A binder for this site on the DUF1652 domain-containing protein from Pseudomonas faces a mixed chemical problem. The surface is largely helical, with small alanine and glycine residues set among polar and charged ones. Covering it displaces water, so the binder has to match the shape while supplying partners for the polar groups it buries.

Target sequence: MFLSALELRNIIESSFLPKRCQCSLTPDLLMSVKVFADGQTDQVDLLATGIDAKSLTSSREINNLIAGLRTDMQQRAEMQPLHPDRQAL

Starting antibody Fv: VH: EVQLVESGGGLVQPGGSLRLSCAASGFTYGLQNMHWVRQAPGKGLEWVASIFLIIGLTSYADSVKGRFTISADTSKNTAYLQMNSLRAEDTAVYYCAREEFVKIPGSPGGVFFLAYWGQGTLVTVSS VL: DIQMTQSPSSLSASVGDRVTITCRASQSISNYLAWYQQKPGKAPKLLIYSASSLQSGVPSRFSGSRSGTDFTLTISSLQPEDFATYYCQQDYDLPFTFGQGTKVEIK

Predicted structure:
Amino acid sequence: MFLSALELRNIIESSFLPKRCQCSLTPDLLMSVKVFADGQTDQVDLLATGIDAKSLTSSREINNLIAGLRTDMQQRAEMQPLHPDRQAL
Amino acid sequence: EVQLVESGGGLVQPGGSLRLSCAASGFTYGLQNMHWVRQAPGKGLEWVASIFLIIGLTSYADSVKGRFTISADTSKNTAYLQMNSLRAEDTAVYYCAREEFVKIPGSPGGVFFLAYWGQGTLVTVSS
Amino acid sequence: DIQMTQSPSSLSASVGDRVTITCRASQSISNYLAWYQQKPGKAPKLLIYSASSLQSGVPSRFSGSRSGTDFTLTISSLQPEDFATYYCQQDYDLPFTFGQGTKVEIK
């Protein structure tokens, strides 16, 4: 089953709400995902590039990607000592 | 330590309703992805419904669409299956299952799989 | 919907035998295939995920493999406690679907 590029971007971006998220695709279907920090800042909590979107053809593959990206974002947040646990994942 | 406990099964007449509950305990990050899988007496396994809390998606088997609703209360770590307009062919043991996620190091993604299952709750639909 | 065709429907084997169970997907599912063991009156127990990854706590005599859309569960040396029904399941896309099961009986 194939999703349009627009449908795929909407799923990815909405999965990070309420955080602002920008998902982009090149003509070669290479995906970038940028998730911004809370508040009114351009500070970035996550930047992932070079994701092969050609393989994102099923709900499972998309779900696996989103969970992996959330894990990466959480690991960066946990580099702070004595961090309160407020993770969604 | 981790546990899933189903409840709410029983005997119900055709056309009736039941709500099944699946209480999760011991999981660090709550429910995540939850599933209902049923097994009619002497038969194989049939997927019924899923809630993918991470991506905000619910999905249903064709046999139950429009009659069953999966939901979750994350504050209670409990998933639900509301079953309406029940039929004799819905008679089964209903299992809930929770996925585990394993991150693939050096990759943006990972792997989900149905690692945890409850003991099941019997639903009998009979006149 | 992705159909999972599992064979055989049942088999009998002796303790120590090598047992293979096969499952064919009606389309490509990559490696998104799980194997479960179910004993009478019990919930399914996950054995293998992602076609070949062994779940924690599962004996190493269980293994899984993939060739295209054909998947195999192997028990290298059958033990008395392996009497059960085995199911494959694809989790590539919705609706998730199971094979019809293989009942393994010990001679």

All structures and binding effects described here are computed, and only experiments could confirm them. Numbering runs sequentially along each chain. Antibody residues are marked heavy or light, and all others belong to the target. Each design is made from, and compared with, the best so far, called the parent.

### Design 1

What happens on changing heavy Gly30 to Asp and light Tyr92 to Trp?

Result: The design ranks about level with the parent, which is kept. Light Trp92, in CDR-L3, gives up the tyrosine's hydrogen bond to Thr57 but keeps the backbone bond to Ser58, and its larger ring extends the packing from Ser58 to Thr57 and Glu61. These effects may cancel. Heavy position 30 makes no lasting contact either way.

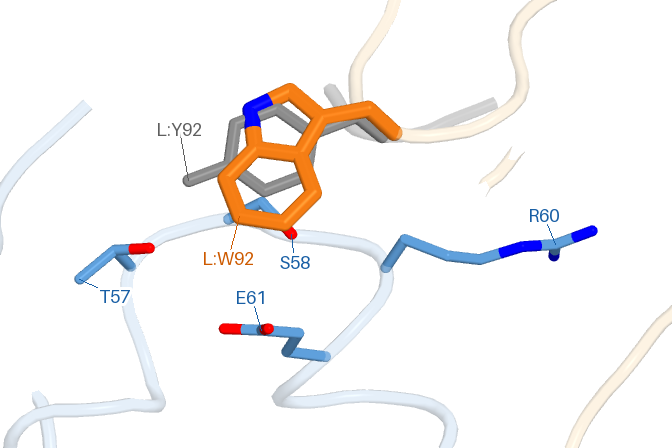
Light Tyr92 to Trp, with the old side chain gray, the new one orange, and target Thr57, Ser58, Arg60 and Glu61 blue. Throughout, dashed lines are the polar contacts of just the one model drawn; the text goes by what most predictions agree on, which may be fewer bonds.

### Design 2

How does the antibody fare with heavy Phe113 to His and light Phe96 to Tyr?

Result: Predicted affinity falls. Light Phe96 only grazes Arg60, whereas the tyrosine hydrogen-bonds to it, and heavy Tyr29 gains a bond to Gln74. Heavy position 113 has no stable target contact before or after. The contacts do not explain the decline.

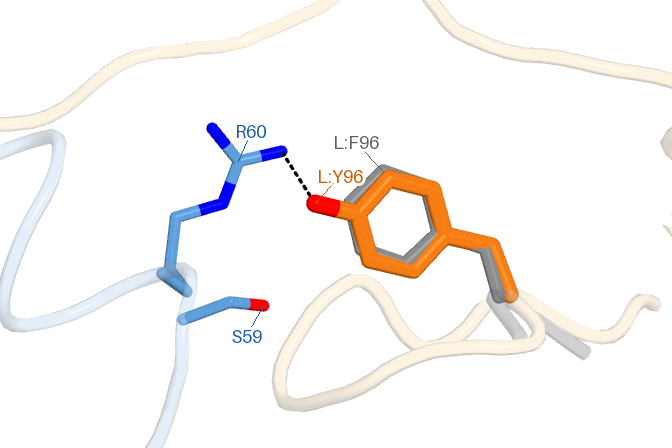
Light Phe96 to Tyr beside target Ser59 and Arg60.

### Design 3

What follows from heavy Pro108 to Gly and heavy Phe112 to Ser, both in CDR-H3?

Result: This pair ranks lower. Heavy Gly108 keeps the backbone hydrogen bond with Leu69 but loses the proline's packing against Ile51 and Leu65. Heavy Ser112 touches Arg60 and hydrogen-bonds to Asn64, without the ring's coverage of Asn63, Asn64 and Ala67. Lost nonpolar contact at either position could be responsible.

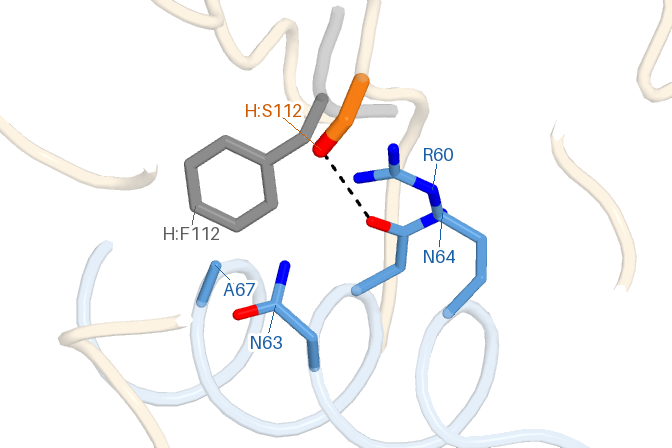
Heavy Phe112 to Ser with target Arg60, Asn63, Asn64 and Ala67.

### Design 4

What is the effect of heavy Gly110 to Glu with light Phe96 to Leu?

Result: The calculation strongly disfavors it and finds no reliable binding arrangement. In the parent, heavy Gly110 hydrogen-bonds to Asn64 backbone to backbone, an approach that probably leaves little room for a side chain. Light Phe96 merely brushes Arg60, though its replacement may also contribute.

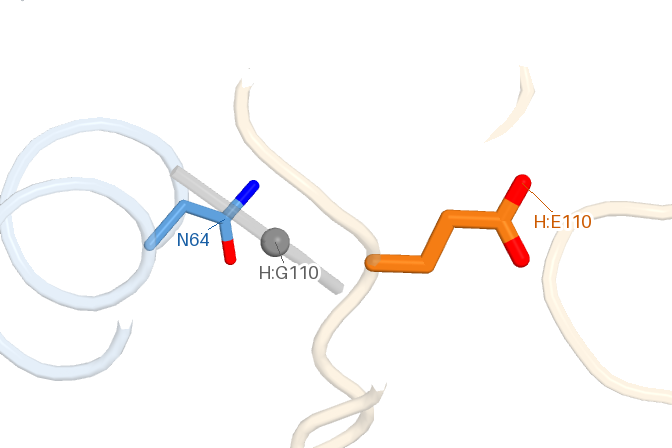
Heavy Gly110 to Glu next to target Asn64.

### Design 5

How do heavy Ile54 to Val and heavy Gly110 to Glu perform together?

Result: Predicted affinity falls sharply, and the antibody cannot be placed with confidence. Heavy Ile54, in CDR-H2, has only glancing contacts in the parent, including Ile66 and Ala67, and valine is a modest trim. The glutamate shared with Design 4 is the likelier cause, perhaps by pushing the loop off Asn64.

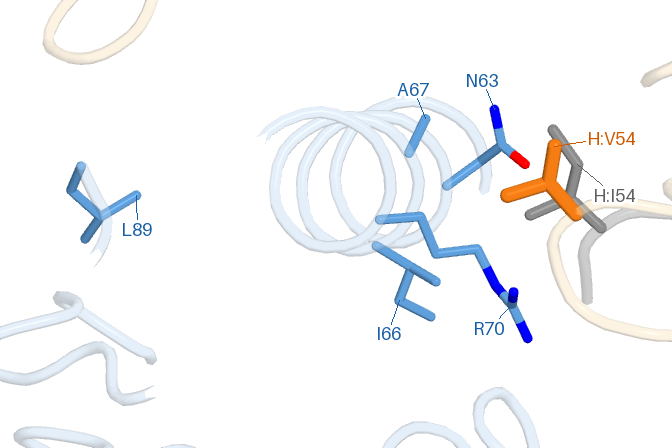
Heavy Ile54 to Val with target Asn63, Ile66, Ala67 and Arg70.

### Design 6

What comes of heavy Ile55 to Phe and heavy Glu99 to Ser?

Result: The design ranks far lower, with no dependable model of the complex. The parent's heavy Glu99 forms a salt bridge with Arg60, which neutral serine cannot replace. Heavy Ile55 rests against Asn63 and Ile66, where a phenyl ring might be too bulky. The two effects cannot be separated.

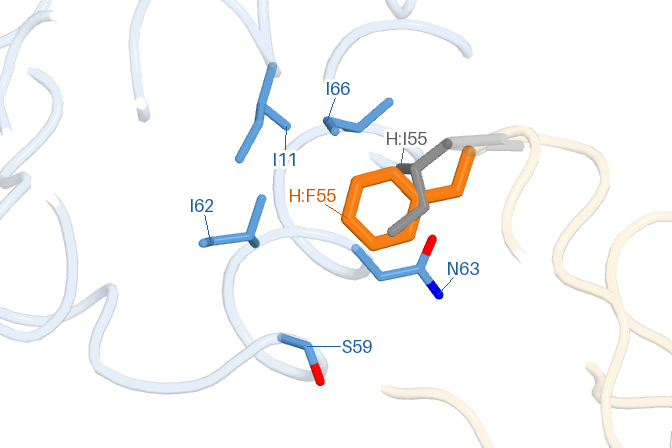
Heavy Ile55 to Phe among target Ile11, Ser59, Ile62, Asn63 and Ile66.

### Design 7

Where does a design with heavy Phe112 to Tyr and light Tyr92 to Asp rank?

Result: It ranks lower than the parent. Light Asp92 loses the hydrogen bond to Thr57 and the packing on Ser58, and brings a negative charge close to Glu61. Heavy Tyr112 preserves the ring's contacts and adds a backbone bond to Arg60, while heavy Tyr29 now touches Asp85. Repulsion and lost packing on the light chain are the more plausible explanation.

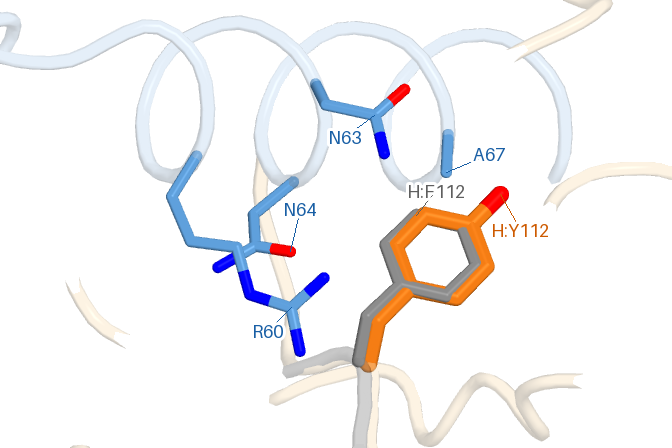
Heavy Phe112 to Tyr beside target Arg60, Asn63, Asn64 and Ala67.

### Design 8

What happens with heavy Phe101 to Leu and heavy Phe112 to Tyr?

Result: There is a large fall in predicted affinity, and the binding geometry becomes uncertain. In the parent, heavy Phe101 lies over Asn64, Ala67 and Gly68, a shallow patch that may suit a flat ring better than branched leucine. Heavy Tyr112 keeps its packing in Design 7, but that design also ranks lower, so it may share the blame.

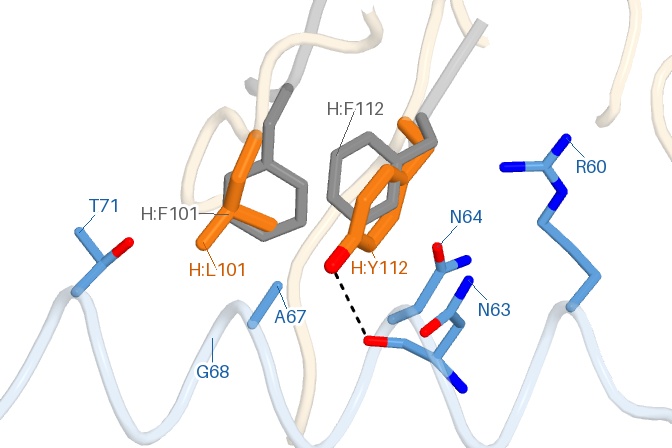
Heavy Phe101 to Leu and heavy Phe112 to Tyr with target Arg60, Asn63, Asn64, Ala67, Gly68 and Thr71.

### Design 9

How does the calculation treat heavy Gly109 to Glu with light Asp91 to Arg?

Result: The pair is heavily disfavored, and no convincing complex emerges. Light Asp91 normally meets Arg60 through a salt bridge, packing and a backbone hydrogen bond, so arginine would set like charges together. Heavy Gly109 skims Asn64, Leu65 and Gly68, where glutamate could add crowding.

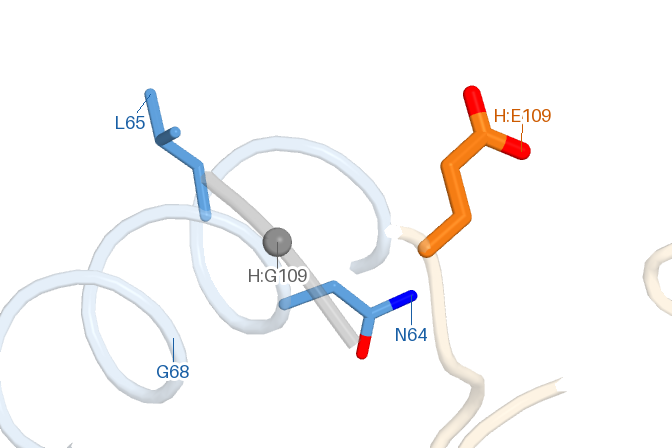
Heavy Gly109 to Glu, laid onto the parent's pose, near target Asn64, Leu65 and Gly68.

### Design 10

What do heavy Gln32 to Met and heavy Phe101 to Gly do?

Result: They rank far below the parent and leave the antibody's placement unresolved. Heavy Gln32 has no persistent target contact, whereas glycine at heavy position 101 removes the entire ring covering Asn64, Ala67 and Gly68. Together with Design 8, this suggests that the ring matters.

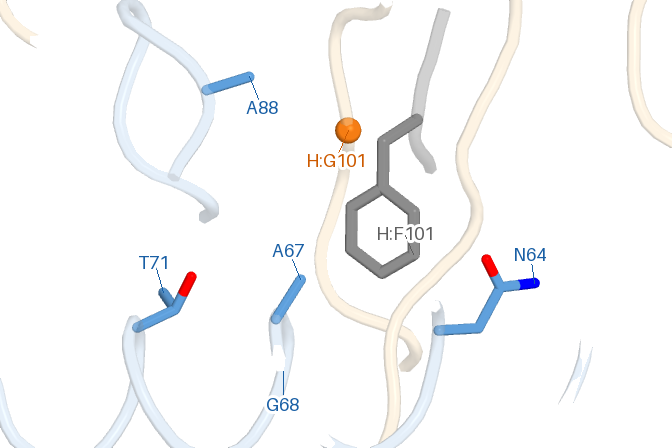
Heavy Phe101 to Gly with target Asn64, Ala67, Gly68 and Thr71.

### Design 11

What is the outcome of heavy Ile55 to Leu and heavy Phe101 to Tyr?

Result: Predicted affinity is essentially unchanged, so the starting design remains the parent. Heavy Tyr101 retains the aromatic packing and adds hydrogen bonds to the backbone of Asn64 and Gly68, and heavy Phe112 gains a backbone bond to Arg60. Heavy Leu55 keeps contact with Asn63 but loses Ile66. The new bonds may only repay that loss and the cost of displacing water.

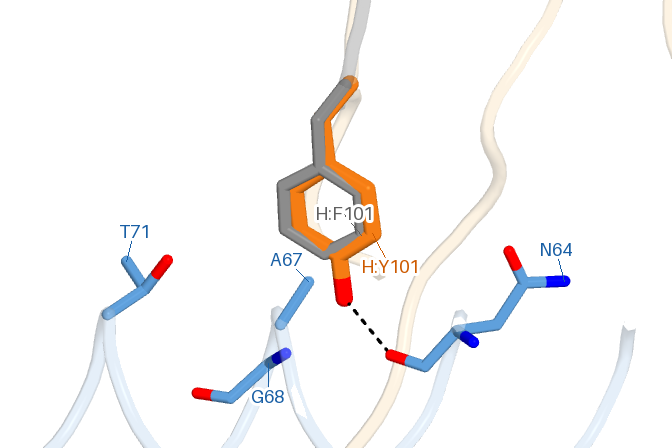
Heavy Phe101 to Tyr beside target Asn64, Ala67, Gly68 and Thr71.

### Design 12

How does the antibody respond to heavy Asn33 to Gln and light Leu94 to Asp?

Result: Predicted affinity rises, and this design becomes the parent. Light Leu94 hardly reaches Ser59, but aspartate hydrogen-bonds to it, plausibly a better match for this polar spot. Heavy position 33 stays in marginal contact with Arg60 and Asn63. Packing also shifts in CDR-H2: heavy Ile55 leaves Asn63 and Ile66, heavy Phe52 takes up both, and heavy Ile54 settles against Ile66. Neither change can be credited alone.

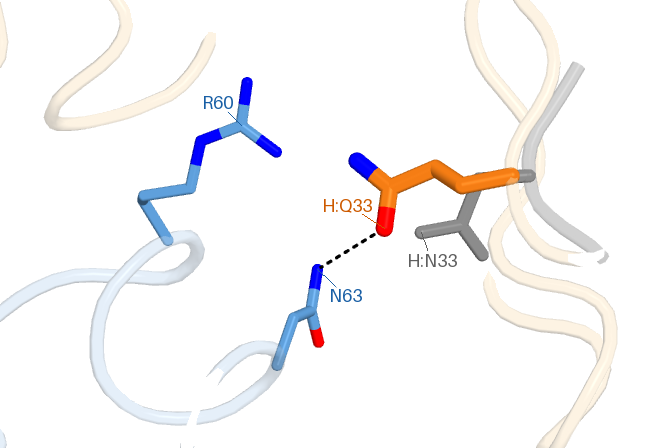
Heavy Asn33 to Gln near target Arg60 and Asn63.

### Design 13

What follows from heavy Ile55 to Asn and light Tyr92 to Trp?

Result: The design ranks higher, and both changes are carried forward. In this parent, heavy Ile55 lies against Ser15; asparagine keeps that contact and adds a hydrogen bond, while heavy Leu57 gains packing on Ile11. Light Trp92 again trades the Thr57 hydrogen bond for broader packing, keeping the backbone bonds to Ser58 and Arg60. Since Design 1 includes the tryptophan without a gain, the asparagine may matter more, although both the parent and the accompanying change differ.

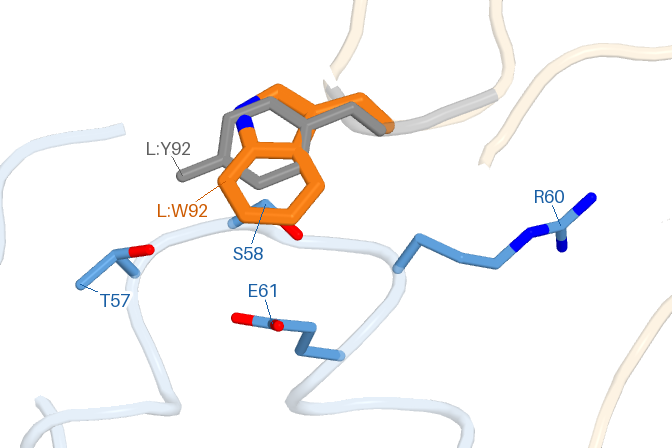
Light Tyr92 to Trp with target Thr57, Ser58, Arg60 and Glu61.

### Design 14

What is the effect of heavy Lys103 to Pro with heavy Phe113 to His?

Result: Predicted affinity falls steeply. Heavy Lys103 lies along Gly68 and Thr71 and forms a salt bridge with Asp72, while proline only grazes Thr71. The backbone-to-backbone bonds from heavy Pro108 to Leu69 and heavy Gly110 to Asn64 also disappear, suggesting a distorted CDR-H3. Heavy Gln33 gains a hydrogen bond to Arg60, and heavy position 113 still makes no lasting contact.

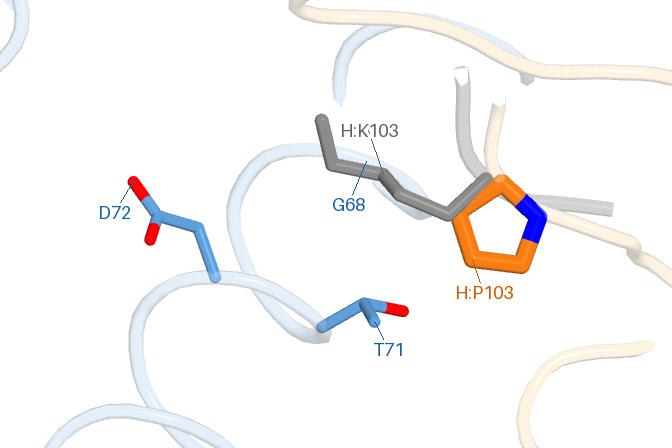
Heavy Lys103 to Pro beside target Gly68, Thr71 and Asp72.

### Design 15

How does heavy Lys103 to Pro fare alongside light Phe96 to Tyr?

Result: This combination ranks far lower. The proline packs against Thr71 but loses Gly68 and the Asp72 salt bridge, and heavy Gly110 again loses its bond with the Asn64 backbone. Light position 96 stays peripheral, its faint contact spreading from Ser59 to Arg60 and Asn63. That points toward the lysine's replacement.

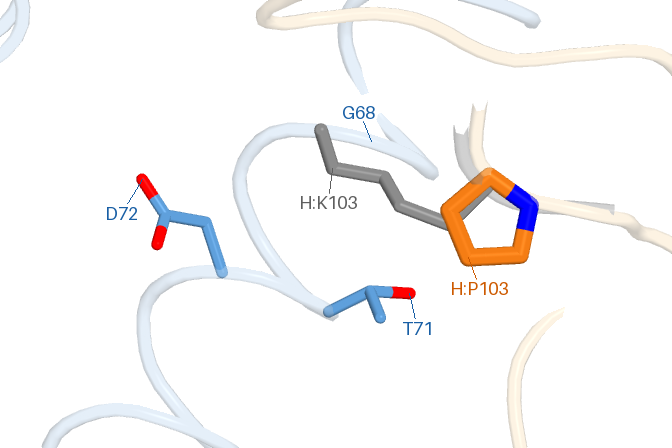
Heavy Lys103 to Pro with target Gly68, Thr71 and Asp72.

### Design 16

What comes of pairing heavy Leu31 to Val with heavy Lys103 to Pro?

Result: The pairing is strongly disfavored by the calculation. Heavy Val31 packs against Ala67, where leucine has no regular contact. The proline, however, retains only Thr71, and Asn64 loses both its packing with heavy Phe101 and its bond to the heavy Phe112 backbone. The disturbance again seems to spread along the loop.

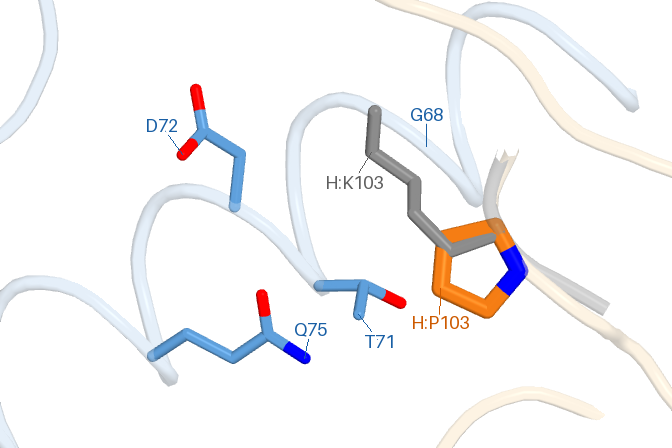
Heavy Lys103 to Pro near target Gly68, Thr71, Asp72 and Gln75.

### Design 17

What happens on changing heavy Lys103 to Pro and heavy Pro105 to Gly?

Result: The design ranks much lower, and the parent stands. Heavy Pro103 holds none of the lysine's contacts, and heavy position 105 has no stable contact in either form. Heavy Leu31 gains packing on Arg70, but heavy Phe101 leaves Asn64, heavy Pro108 leaves Ile51, and heavy Gly110 loses its bond with the Asn64 backbone. Heavy Pro103 is the common factor since Design 14, though lost charge and backbone restriction cannot be told apart.

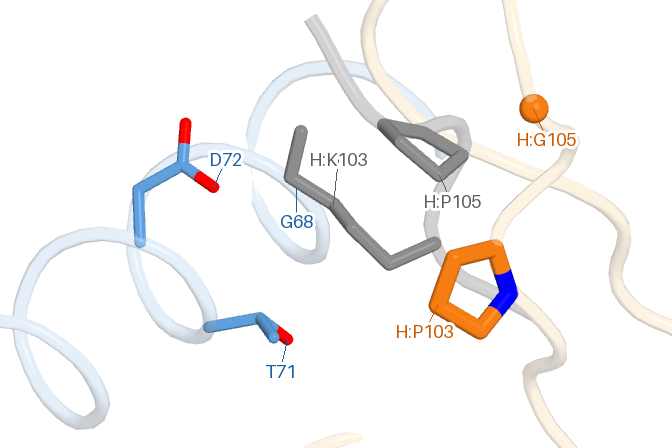
Heavy Lys103 to Pro and heavy Pro105 to Gly with target Gly68, Thr71 and Asp72.

### The overall best

Design 13 is the best, ranking far higher than the start with a confidently predicted interface. It carries heavy Asn33 to Gln, heavy Ile55 to Asn, light Tyr92 to Trp and light Leu94 to Asp.

Final sequence: VH: EVQLVESGGGLVQPGGSLRLSCAASGFTYGLQQMHWVRQAPGKGLEWVASIFLINGLTSYADSVKGRFTISADTSKNTAYLQMNSLRAEDTAVYYCAREEFVKIPGSPGGVFFLAYWGQGTLVTVSS VL: DIQMTQSPSSLSASVGDRVTITCRASQSISNYLAWYQQKPGKAPKLLIYSASSLQSGVPSRFSGSRSGTDFTLTISSLQPEDFATYYCQQDWDDPFTFGQGTKVEIK

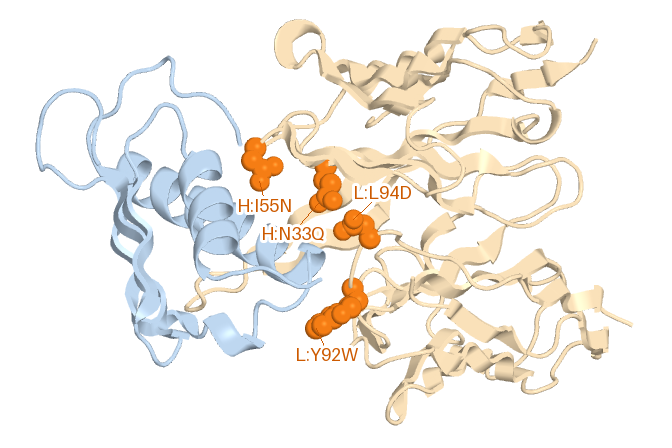
The whole final complex, with the target pale blue, the binder pale orange and side chains that differ from the start as orange spheres.

### What this target wants

Because the changes come in pairs, preferences at single positions are inferences. The predictions favor a CDR-H3 that lies close along the target helix: Phe or Tyr at heavy 101 over Ala67 and Gly68, heavy Phe112 across Asn63 and Asn64, heavy Pro108 against Ile51 and Leu65, and glycines at heavy 109 and 110. Complementary charges flank this patch, with heavy Glu99 and light Asp91 at Arg60, and heavy Lys103 at Asp72.

Around that core, the predictions favor short polar side chains facing serines, namely light Asp94 at Ser59 and heavy Asn55 at Ser15. An aromatic residue suits light 92, and nonpolar heavy Phe52 and heavy Ile54 cover Ile66.

They disfavor designs that shrink the central rings, put glutamate in place of those glycines, introduce proline at heavy 103, or bring like charges near Arg60 or Glu61. An added hydrogen bond does not by itself ensure higher predicted affinity; the favored designs make theirs while keeping the central packing and salt bridges intact.